# Designing a minibinder against a TIGR04283 family glycosyltransferase

The target was a TIGR04283 family arsenosugar biosynthesis glycosyltransferase from Rhodobacterales.

Target sequence: MGKKTTSLELSVIIPVLNGAEDLARCLAQLDGVSQVIVSDGGSADESQEIAGASGAHLVTGLPGRGGQLKRGADIAEMSWVLFLHVDSQLPADWCDQVAGHIATSSAPAAFHLRFDAPGWQARFVAGWANLRSRVFSLPYGDQALLISRDAYDQAGGFEDIPLMEDVALVRRLPRVTLLPGAITTSAQRYTRQGWFTRGRRNFWLLLRYICGARPEDLARAYRQK

Starting binder sequence: MSEEERRRKVFREFLRYFRRKQKRKAERAKLLGDKDFDPRRDARNNFAKAYEEYLEYWERRNR

Computed backbone of the complex, before any changes:
């Protein structure tokens, strides 16, 4: 009876590859969203079945984050789009934050980053990411990019490149607003490789990309070891 | 059977159950001539609740 009945006029785009259980969890937080799009990279598990059963729009194609995001954006029907990673947990009041931002601004936005791991290393990496986002307007893809269709199109949209797809787009955008809520994402990549080793590598990859290195060469270097 | 394997089995049972339920709703709406029924919107509006029920079922089973 007290449940909000108005849909949020938003297209949420979720790239997925073999992430059925993460996808189910992700979709469960999207009640009230006008359009949900699952961009599948060729999953062999229940990912496509879950997308269909949950009422999401499914688009399938070759694996690759940039291409998957682009294909999802191509079928988005709403004036605003949210690019959401499948392992992300939105803050409890995310709908109100998004609705408020859309009502008062035309700027792209992203959430603050938080990891699902305890410890000072996780807080340090998240703090650096949030500082980078605030000062240099370069949010990570894990921070969920909220953007109008007009701004996305004017920037040229996502490129189908093997690495740095988020940086490539965000560099072409006006300053990105950080929303007050924090999005929680998995620390699994960092705990496996070490927090500072991965951070150092990511910094050098970003620097090389800004200085003109090709995404294909960076992806090859990223996959090594 | 490991805990991970049991969880995946229960997860697949949940998915089959929810899909069947949504299909029956769509068939009933067609039979009754309900032109306002939108299967996609209905599925999205009910998935979160069903998923929470699945989580509760799994938690009870692990006690």
């Amino acid at each position: 009876m007290g449940k909000k009945t108005t849909s949020l006029e938003l297209s949420v785009i979720i790239p997925v590859l073999n992430g059925a259980e993460d996808l189910a969890r992700c979709l469960a937080q999207l009640d009230g969203v006008s359009q949900v799009i699952v961009s599948d990279g060729g999953s062999a598990d229940e990912s496509q079945e879950i997308a269909g059963a949950s009422g999401a729009h499914l688009v399938t194609g070759l694996p690759g984050r940039g291409g998957q995001l682009k294909r999802g954006a191509d079928i988005a029907e709403m004036s605003w789009v949210l690019f959401l990673h499948v392992d992300s947990q939105l803050p409890a009041d995310w709908c109100d934050q998004v609705a408020g931002h859309i009502a008062t601004s035309s700027a792209p936005a992203a959430f603050h980053l938080r990891f699902d791991a305890p410890g000072w290393q996780a807080r340090f990496v998240a703090g650096w990411a949030n500082l980078r986002s605030r000062v240099f307007s370069l949010p990570y893809g894990d921070q969920a990019l909220l953007i109008s269709r007009d701004a996305y199109d004017q920037a040229g949209g996502f490129e189908d490149i093997p690495l740095m797809e988020d940086v490539a787009l965000v560099r072409r955008l006006p300053r990105v607003t950080l929303l007050p809520g924090a999005i929680t994402t998995s620390a699994q990549r960092y705990t496996r490789q070490g927090w500072f080793t991965r951070g150092r590598r990511n910094f050098w990859l970003l620097l090389r990309y800004i200085c003109g290195a090709r995404p294909e060469d960076l992806a090859r270097a990223y996959r090594q070891k | 059977m490991s805990e991970e394997e049991r969880r995946r089995k229960v997860f697949r049972e949940f998915l089959r159950y929810f899909r069947r339920k949504q299909k029956r709703k769509a068939e009933r709406a067609k039979l009754l001539g309900d032109k306002d029924f939108d299967p996609r919107r209905d599925a999205r509006n009910n998935f979160a609740k069903a998923y929470e029920e699945y989580l509760e079922y799994w938690e009870r089973r692990n006690r």

Every structure and binding outcome described here was computed, and none was measured in an experiment.

## The two binder helices

The first design combined R12H, R19D and F47L, and the predicted call was far worse than the starting binder, which remained the incumbent, or best design so far. No reliable binding pose was found. On binder helix 1, Arg12 had rested against target Glu46, and Arg19 had formed a salt bridge with target Glu49. On helix 2, Phe47 had covered target Ala24, Leu27 and Ser54. Removing positive charge from an acidic patch and shrinking a hydrophobic contact could both have contributed, but their effects could not be separated.

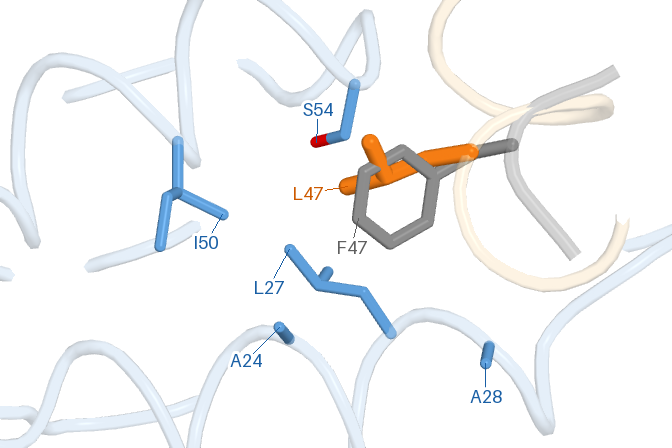
F47L, overlaid on the earlier pose near target Ala24, Leu27, Ala28, Ile50 and Ser54, with the old side chain gray, the new one orange and target residues blue. These views use one predicted model apiece and draw its polar contacts as dashes; the description keeps to bonds found in a majority of the models.

With R7F, R44L and A48V in place, predicted binding fell sharply, and the pose was again uncertain. Binder Arg7 had paired with target Glu21, Arg44 had hydrogen-bonded to the target backbone at Val33 and Ser34, and Ala48 had sat against target Ala28. Phenylalanine and leucine side chains cannot make those polar bonds, which may explain part of the loss.

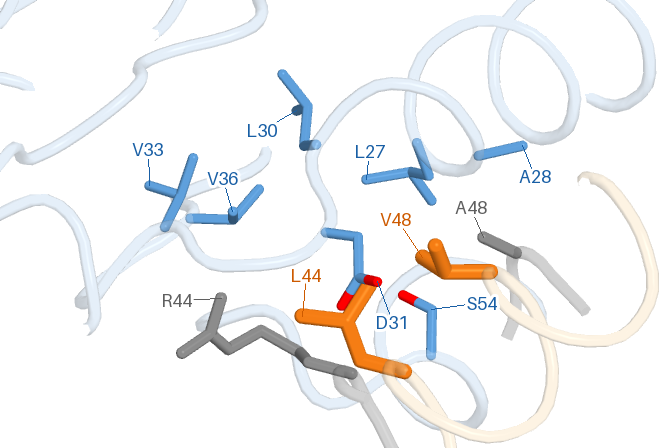
R44L and A48V, overlaid on the earlier pose near target Leu27, Ala28, Asp31, Val33 and Val36.

A design carrying R40Y, A43L and A48V was predicted to underperform the incumbent by a wide margin. It too lacked a dependable pose. Binder Arg40 had lain along target Gly55 and His57 and bonded to the backbone of Ala56, while binder Ala43 had touched target Ser54. Enlarging both alanines may have crowded helix 2 against the target, although no replacement was tested alone.

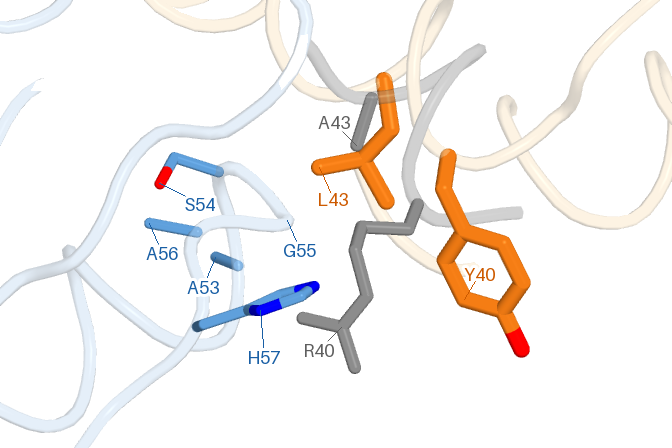
R40Y and A43L beside the target stretch from Ala53 to His57.

## Positions around the contact surface

E3K seemed to diminish predicted affinity severely. Binder Glu3, near the start of helix 1, had made no persistent contact with the target, yet the lysine design had no trustworthy pose. The contacts did not explain this result.

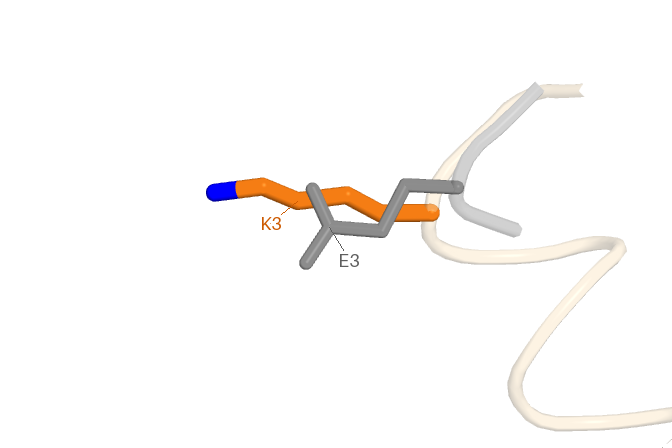
E3K, overlaid on the earlier pose, with no target residue close enough to draw.

For Y17E, the predicted call was better, and this design became the incumbent. Neither tyrosine nor glutamate at this helix 1 position held a steady contact with the target, so any benefit was presumably indirect. Glutamate might have stabilized the arginine- and lysine-rich helix by pairing with nearby positive charges.

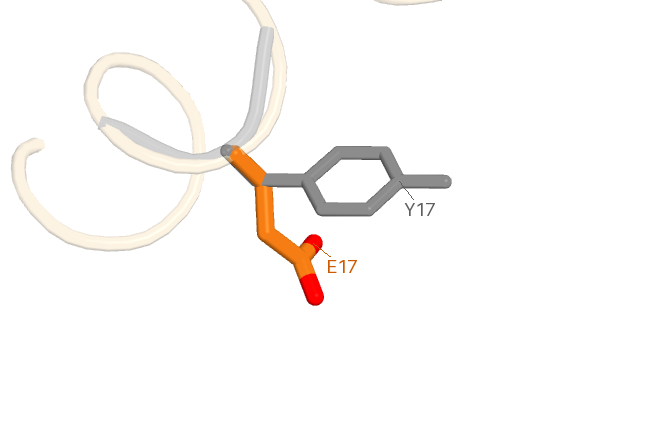
Y17E, with no target residue near enough to be shown.

With Y54W in place, modelled binding fell, and the replacement was dropped. Neither side chain at this helix 2 position engaged the target consistently. Binder Arg44 and Asn45 gained hydrogen bonds to the target backbone at Gly55 and Gly32, respectively. However, binder Phe11 lost contact with target Ala20 and Glu21, and binder Leu15 with target Glu46. The larger ring may have shifted the helices at the expense of helix 1 packing.

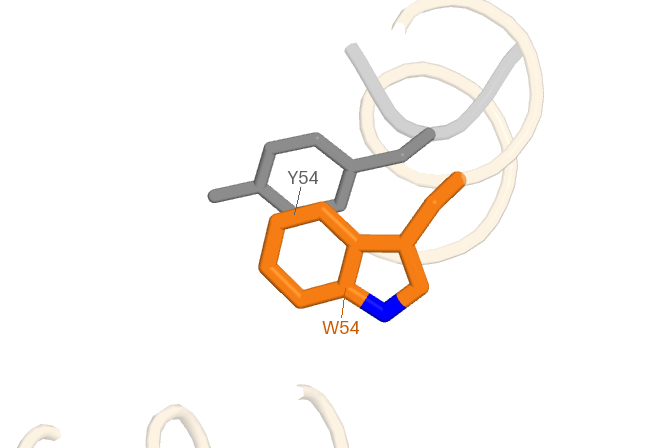
Y54W, with no target residue within drawing range.

A design combining F14W, E52N and E59N was predicted to outperform the incumbent, and all three replacements were carried forward with Y17E. Binder Trp14 grazed target Ile50, whereas Phe14 had made no steady contact. Positions 52 and 59 on binder helix 2 stayed clear of the target before and after.

Elsewhere, binder Arg19 reached target Gly52, binder Phe47 reached target Ala53, and binder Gln22 bonded to the Ala53 backbone. Salt bridges from binder Arg8 and Arg19 to target Glu46 and Glu49 disappeared, as did a backbone bond between binder Arg44 and target Ser54. A closer fit around the end of the target helix may have outweighed these losses, but no single replacement could be credited.

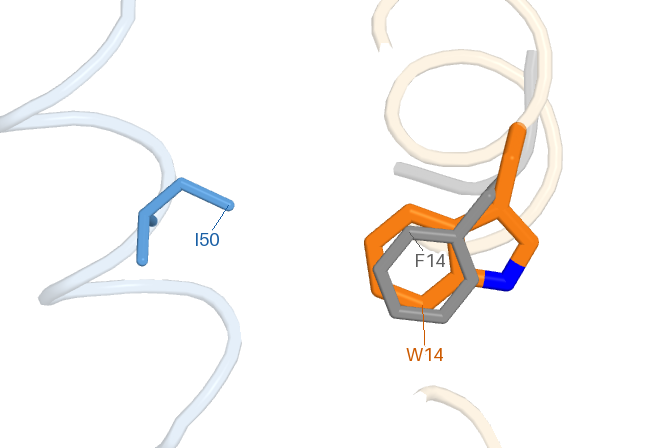
F14W beside target Ile50.

## The helix 1 face and its neighbors

F11M seemed to diminish predicted affinity and was not kept. Binder Phe11 had spanned target Ala20, Glu21, Ala24 and Ile50, bridging two target helices. Methionine retained only Glu21, and binder Arg19 also lost target Gly52. A broad, flat ring probably covered this largely nonpolar patch better than a narrow, flexible chain.

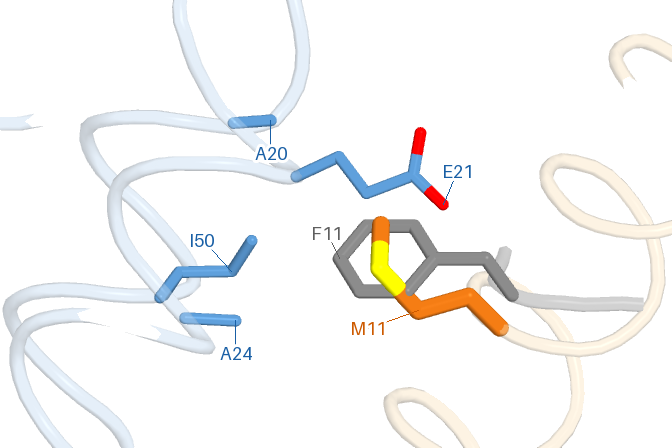
F11M among target Ala20, Glu21, Ala24 and Ile50.

For L15R, the predicted call was worse, leaving the incumbent unchanged. Binder Leu15 had nestled against target Glu46, Glu49 and Ile50, and arginine kept only the latter two, without forming a salt bridge of its own. Binder Arg19 regained its bridge to target Glu49 but left Gly52 and Ala53, while binder Arg12 lost a bridge to target Glu46. Despite the nearby acids, position 15 appeared better suited to nonpolar packing than to added charge.

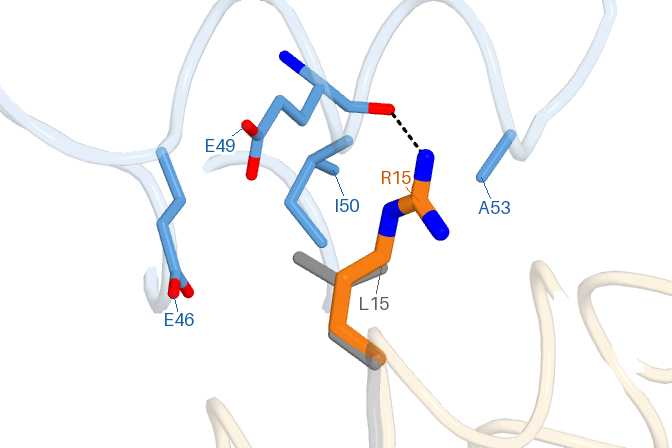
L15R near target Glu46, Glu49, Ile50 and Ala53.

With R7H, F11Y and R19F in place, predicted binding fell steeply, and the set was discarded. Binder His7 lost the salt bridge to target Glu21, and Tyr11 touched only target Ile50. Binder Phe19 still lay against target Gly52 and Ala53, but lacked the arginine's contact with Glu49 and its hydrogen bond to the Gly52 backbone. The bond from binder Gln22 to target Ala53 also vanished. Binder Arg44 gained bonds to the target backbone, which apparently did not offset the widespread losses along helix 1.

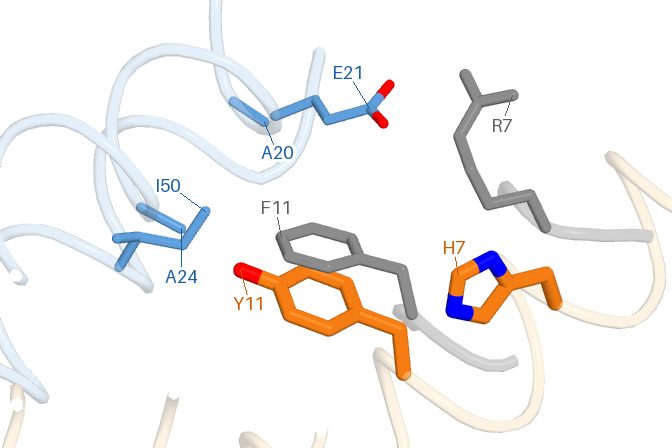
F11Y and R7H near target Ala20, Glu21, Ala24 and Ile50.

The design with R7Y, Q22L and A43L was predicted to fall far short of the incumbent. Binder Tyr7 only brushed target Glu21, although binder Arg8 took over the salt bridge. Binder Leu22 could not replace the glutamine's hydrogen bond to target Ala53. On helix 2, Leu43 pressed against target Ala53 and Gly55, which the alanine had only skimmed. Binder Phe11, Arg19 and Arg44 also lost contacts, suggesting a disturbed fit that could not be assigned to one replacement.

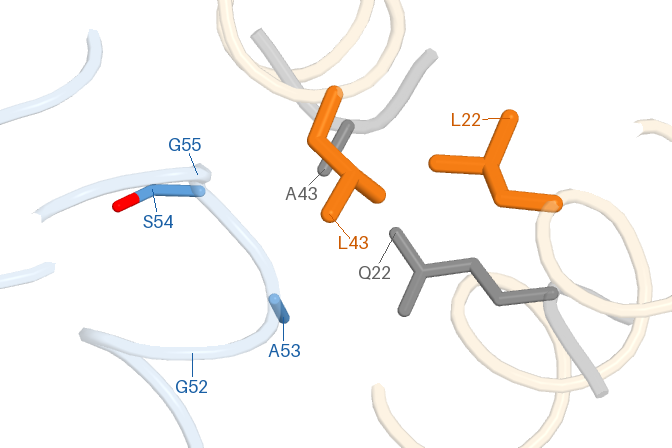
A43L and Q22L beside target Gly52, Ala53, Ser54 and Gly55.

F18H seemed to leave predicted affinity about intact and was not adopted. Binder Phe18 had rested on target Ala53, which histidine touched only lightly, while binder Arg44 added a contact with target Ser54. This small contact apparently tolerated a more polar ring.

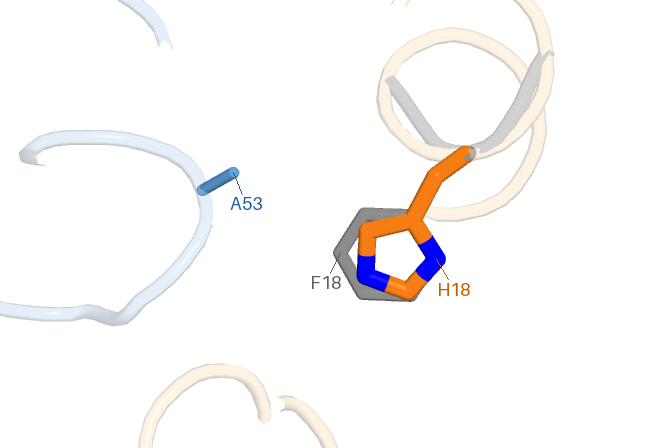
F18H next to target Ala53.

## Target loops and helix ends

For A48R, the predicted call was no appreciable difference, so the incumbent kept its alanine. Binder Arg48 preserved the contact with target Ala28 and added a salt bridge to Asp31 in the adjoining loop. Such a bridge may yield little once the costs of displacing water and ordering a long side chain are paid.

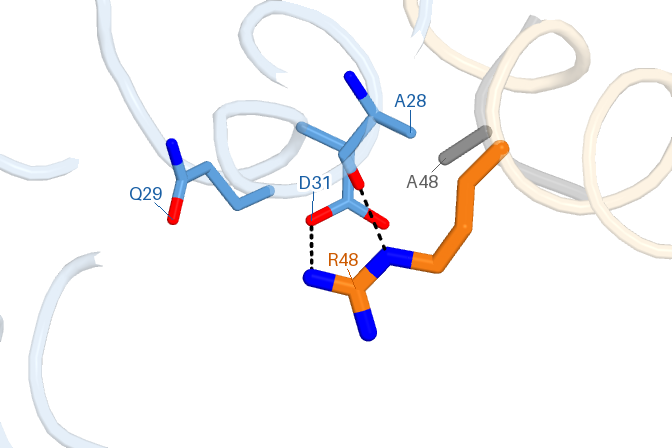
A48R near target Ala28, Gln29 and Asp31.

With R19P in place, predicted binding fell sharply, and the design was set aside. Binder Arg19 had stretched across target Glu49, Gly52 and Ala53 and bonded to the Gly52 backbone, whereas proline touched only Ala53. Binder Gln22 and Phe47 both lost target Ala53, and binder Arg12 lost its packing against target Glu46. Beyond removing the arginine's contacts, proline probably distorted helix 1, since it lacks the backbone amide hydrogen that a helix needs.

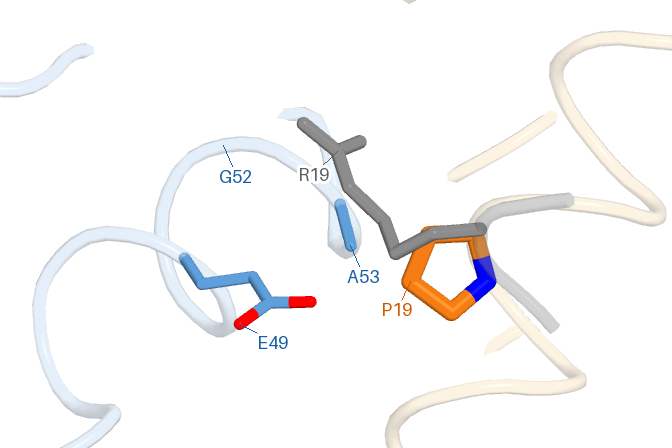
R19P beside target Glu49, Gly52 and Ala53.

The R40E design was predicted to perform much like the incumbent and did not replace it. Binder Arg40 had bonded to the target backbone at Gly55 and Ala56 and lain against Gly55 and His57. Glutamate made only glancing contact with Gly55 and His57, and binder Arg19 lost target Gly52. Tolerance of this charge reversal suggested that the Arg40 bonds contributed little.

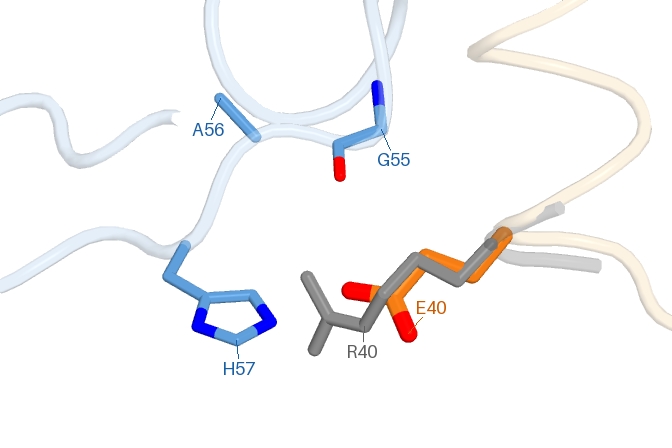
R40E near target Gly55, Ala56 and His57.

Together, R8M, F11A and R19H seemed to diminish predicted affinity greatly, and none was kept. Binder Met8 settled against target Glu21, which Arg8 had only grazed, but Ala11 made none of the phenylalanine's contacts. Binder His19 touched target Glu49 and Ala53 without holding Gly52, and binder Gln22 and Phe47 again lost target Ala53. The result was consistent with a need for both Phe11 and Arg19, though it isolated neither.

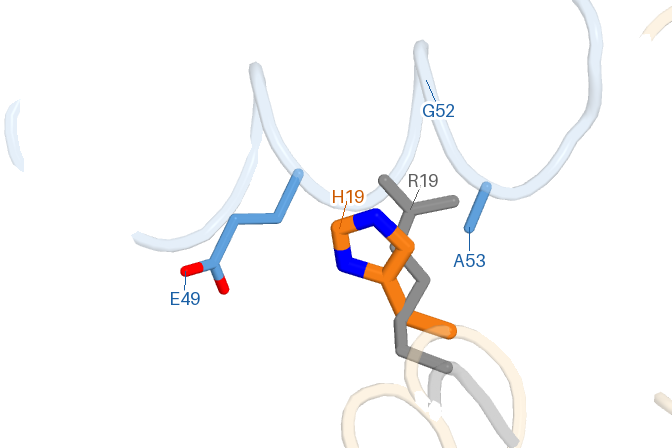
R19H beside target Glu49, Gly52 and Ala53.

## The resulting complex

The best design overall carried F14W, Y17E, E52N and E59N. It was predicted to bind far better than the starting binder, with a confidently modelled interface. All four replacements lay outside the original set of contacting residues.

Final binder sequence: MSEEERRRKVFREWLREFRRKQKRKAERAKLLGDKDFDPRRDARNNFAKAYNEYLEYWNRRNR

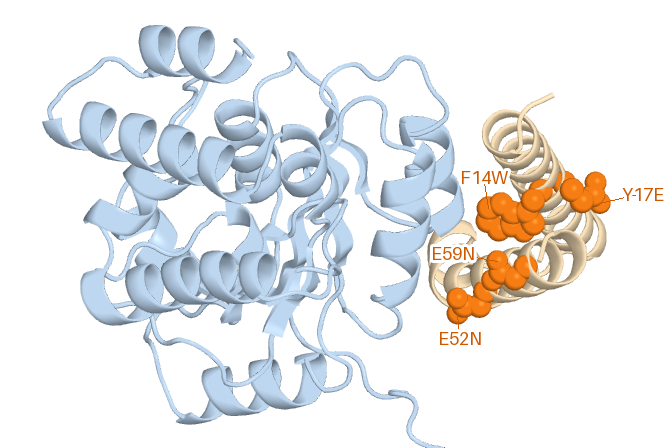
The whole final complex, with the target pale blue, the binder pale orange and side chains that differ from the start as orange spheres.

## What this target wants from a binder

The predictions favored nonpolar coverage of the target's two alanine-rich helices. The clearest preferences were for binder Phe11 across target Ala20, Ala24 and Ile50, and binder Leu15 against target Ile50 and the neighboring glutamates. Binder Phe47 and Tyr51 extended this cover over target Ala24, Leu27 and Ala28, although neither was varied alone.

Around that core, the models favored long polar side chains able to reach the target backbone: binder Arg19 at Gly52, Gln22 at Ala53, and Arg44 at Leu30 and Val33. Binder Arg7 and Arg12 paired with target Glu21 and Glu46. Only Arg19 among these was replaced alone, and then by proline, so their individual importance remained uncertain. Binder positions 18, 40 and 48 accepted histidine, glutamate and arginine, respectively, with little predicted change.

The predictions argued against giving up phenylalanine at binder position 11, charging position 15 or putting proline into helix 1. More tentatively, they disfavored leucine at 43 and valine at 48, which appeared only in combinations. Extra salt bridges or hydrogen bonds did not guarantee a predicted gain. Positions away from the target also mattered: the models disfavored E3K and Y54W, and favored Y17E and the combination of F14W, E52N and E59N.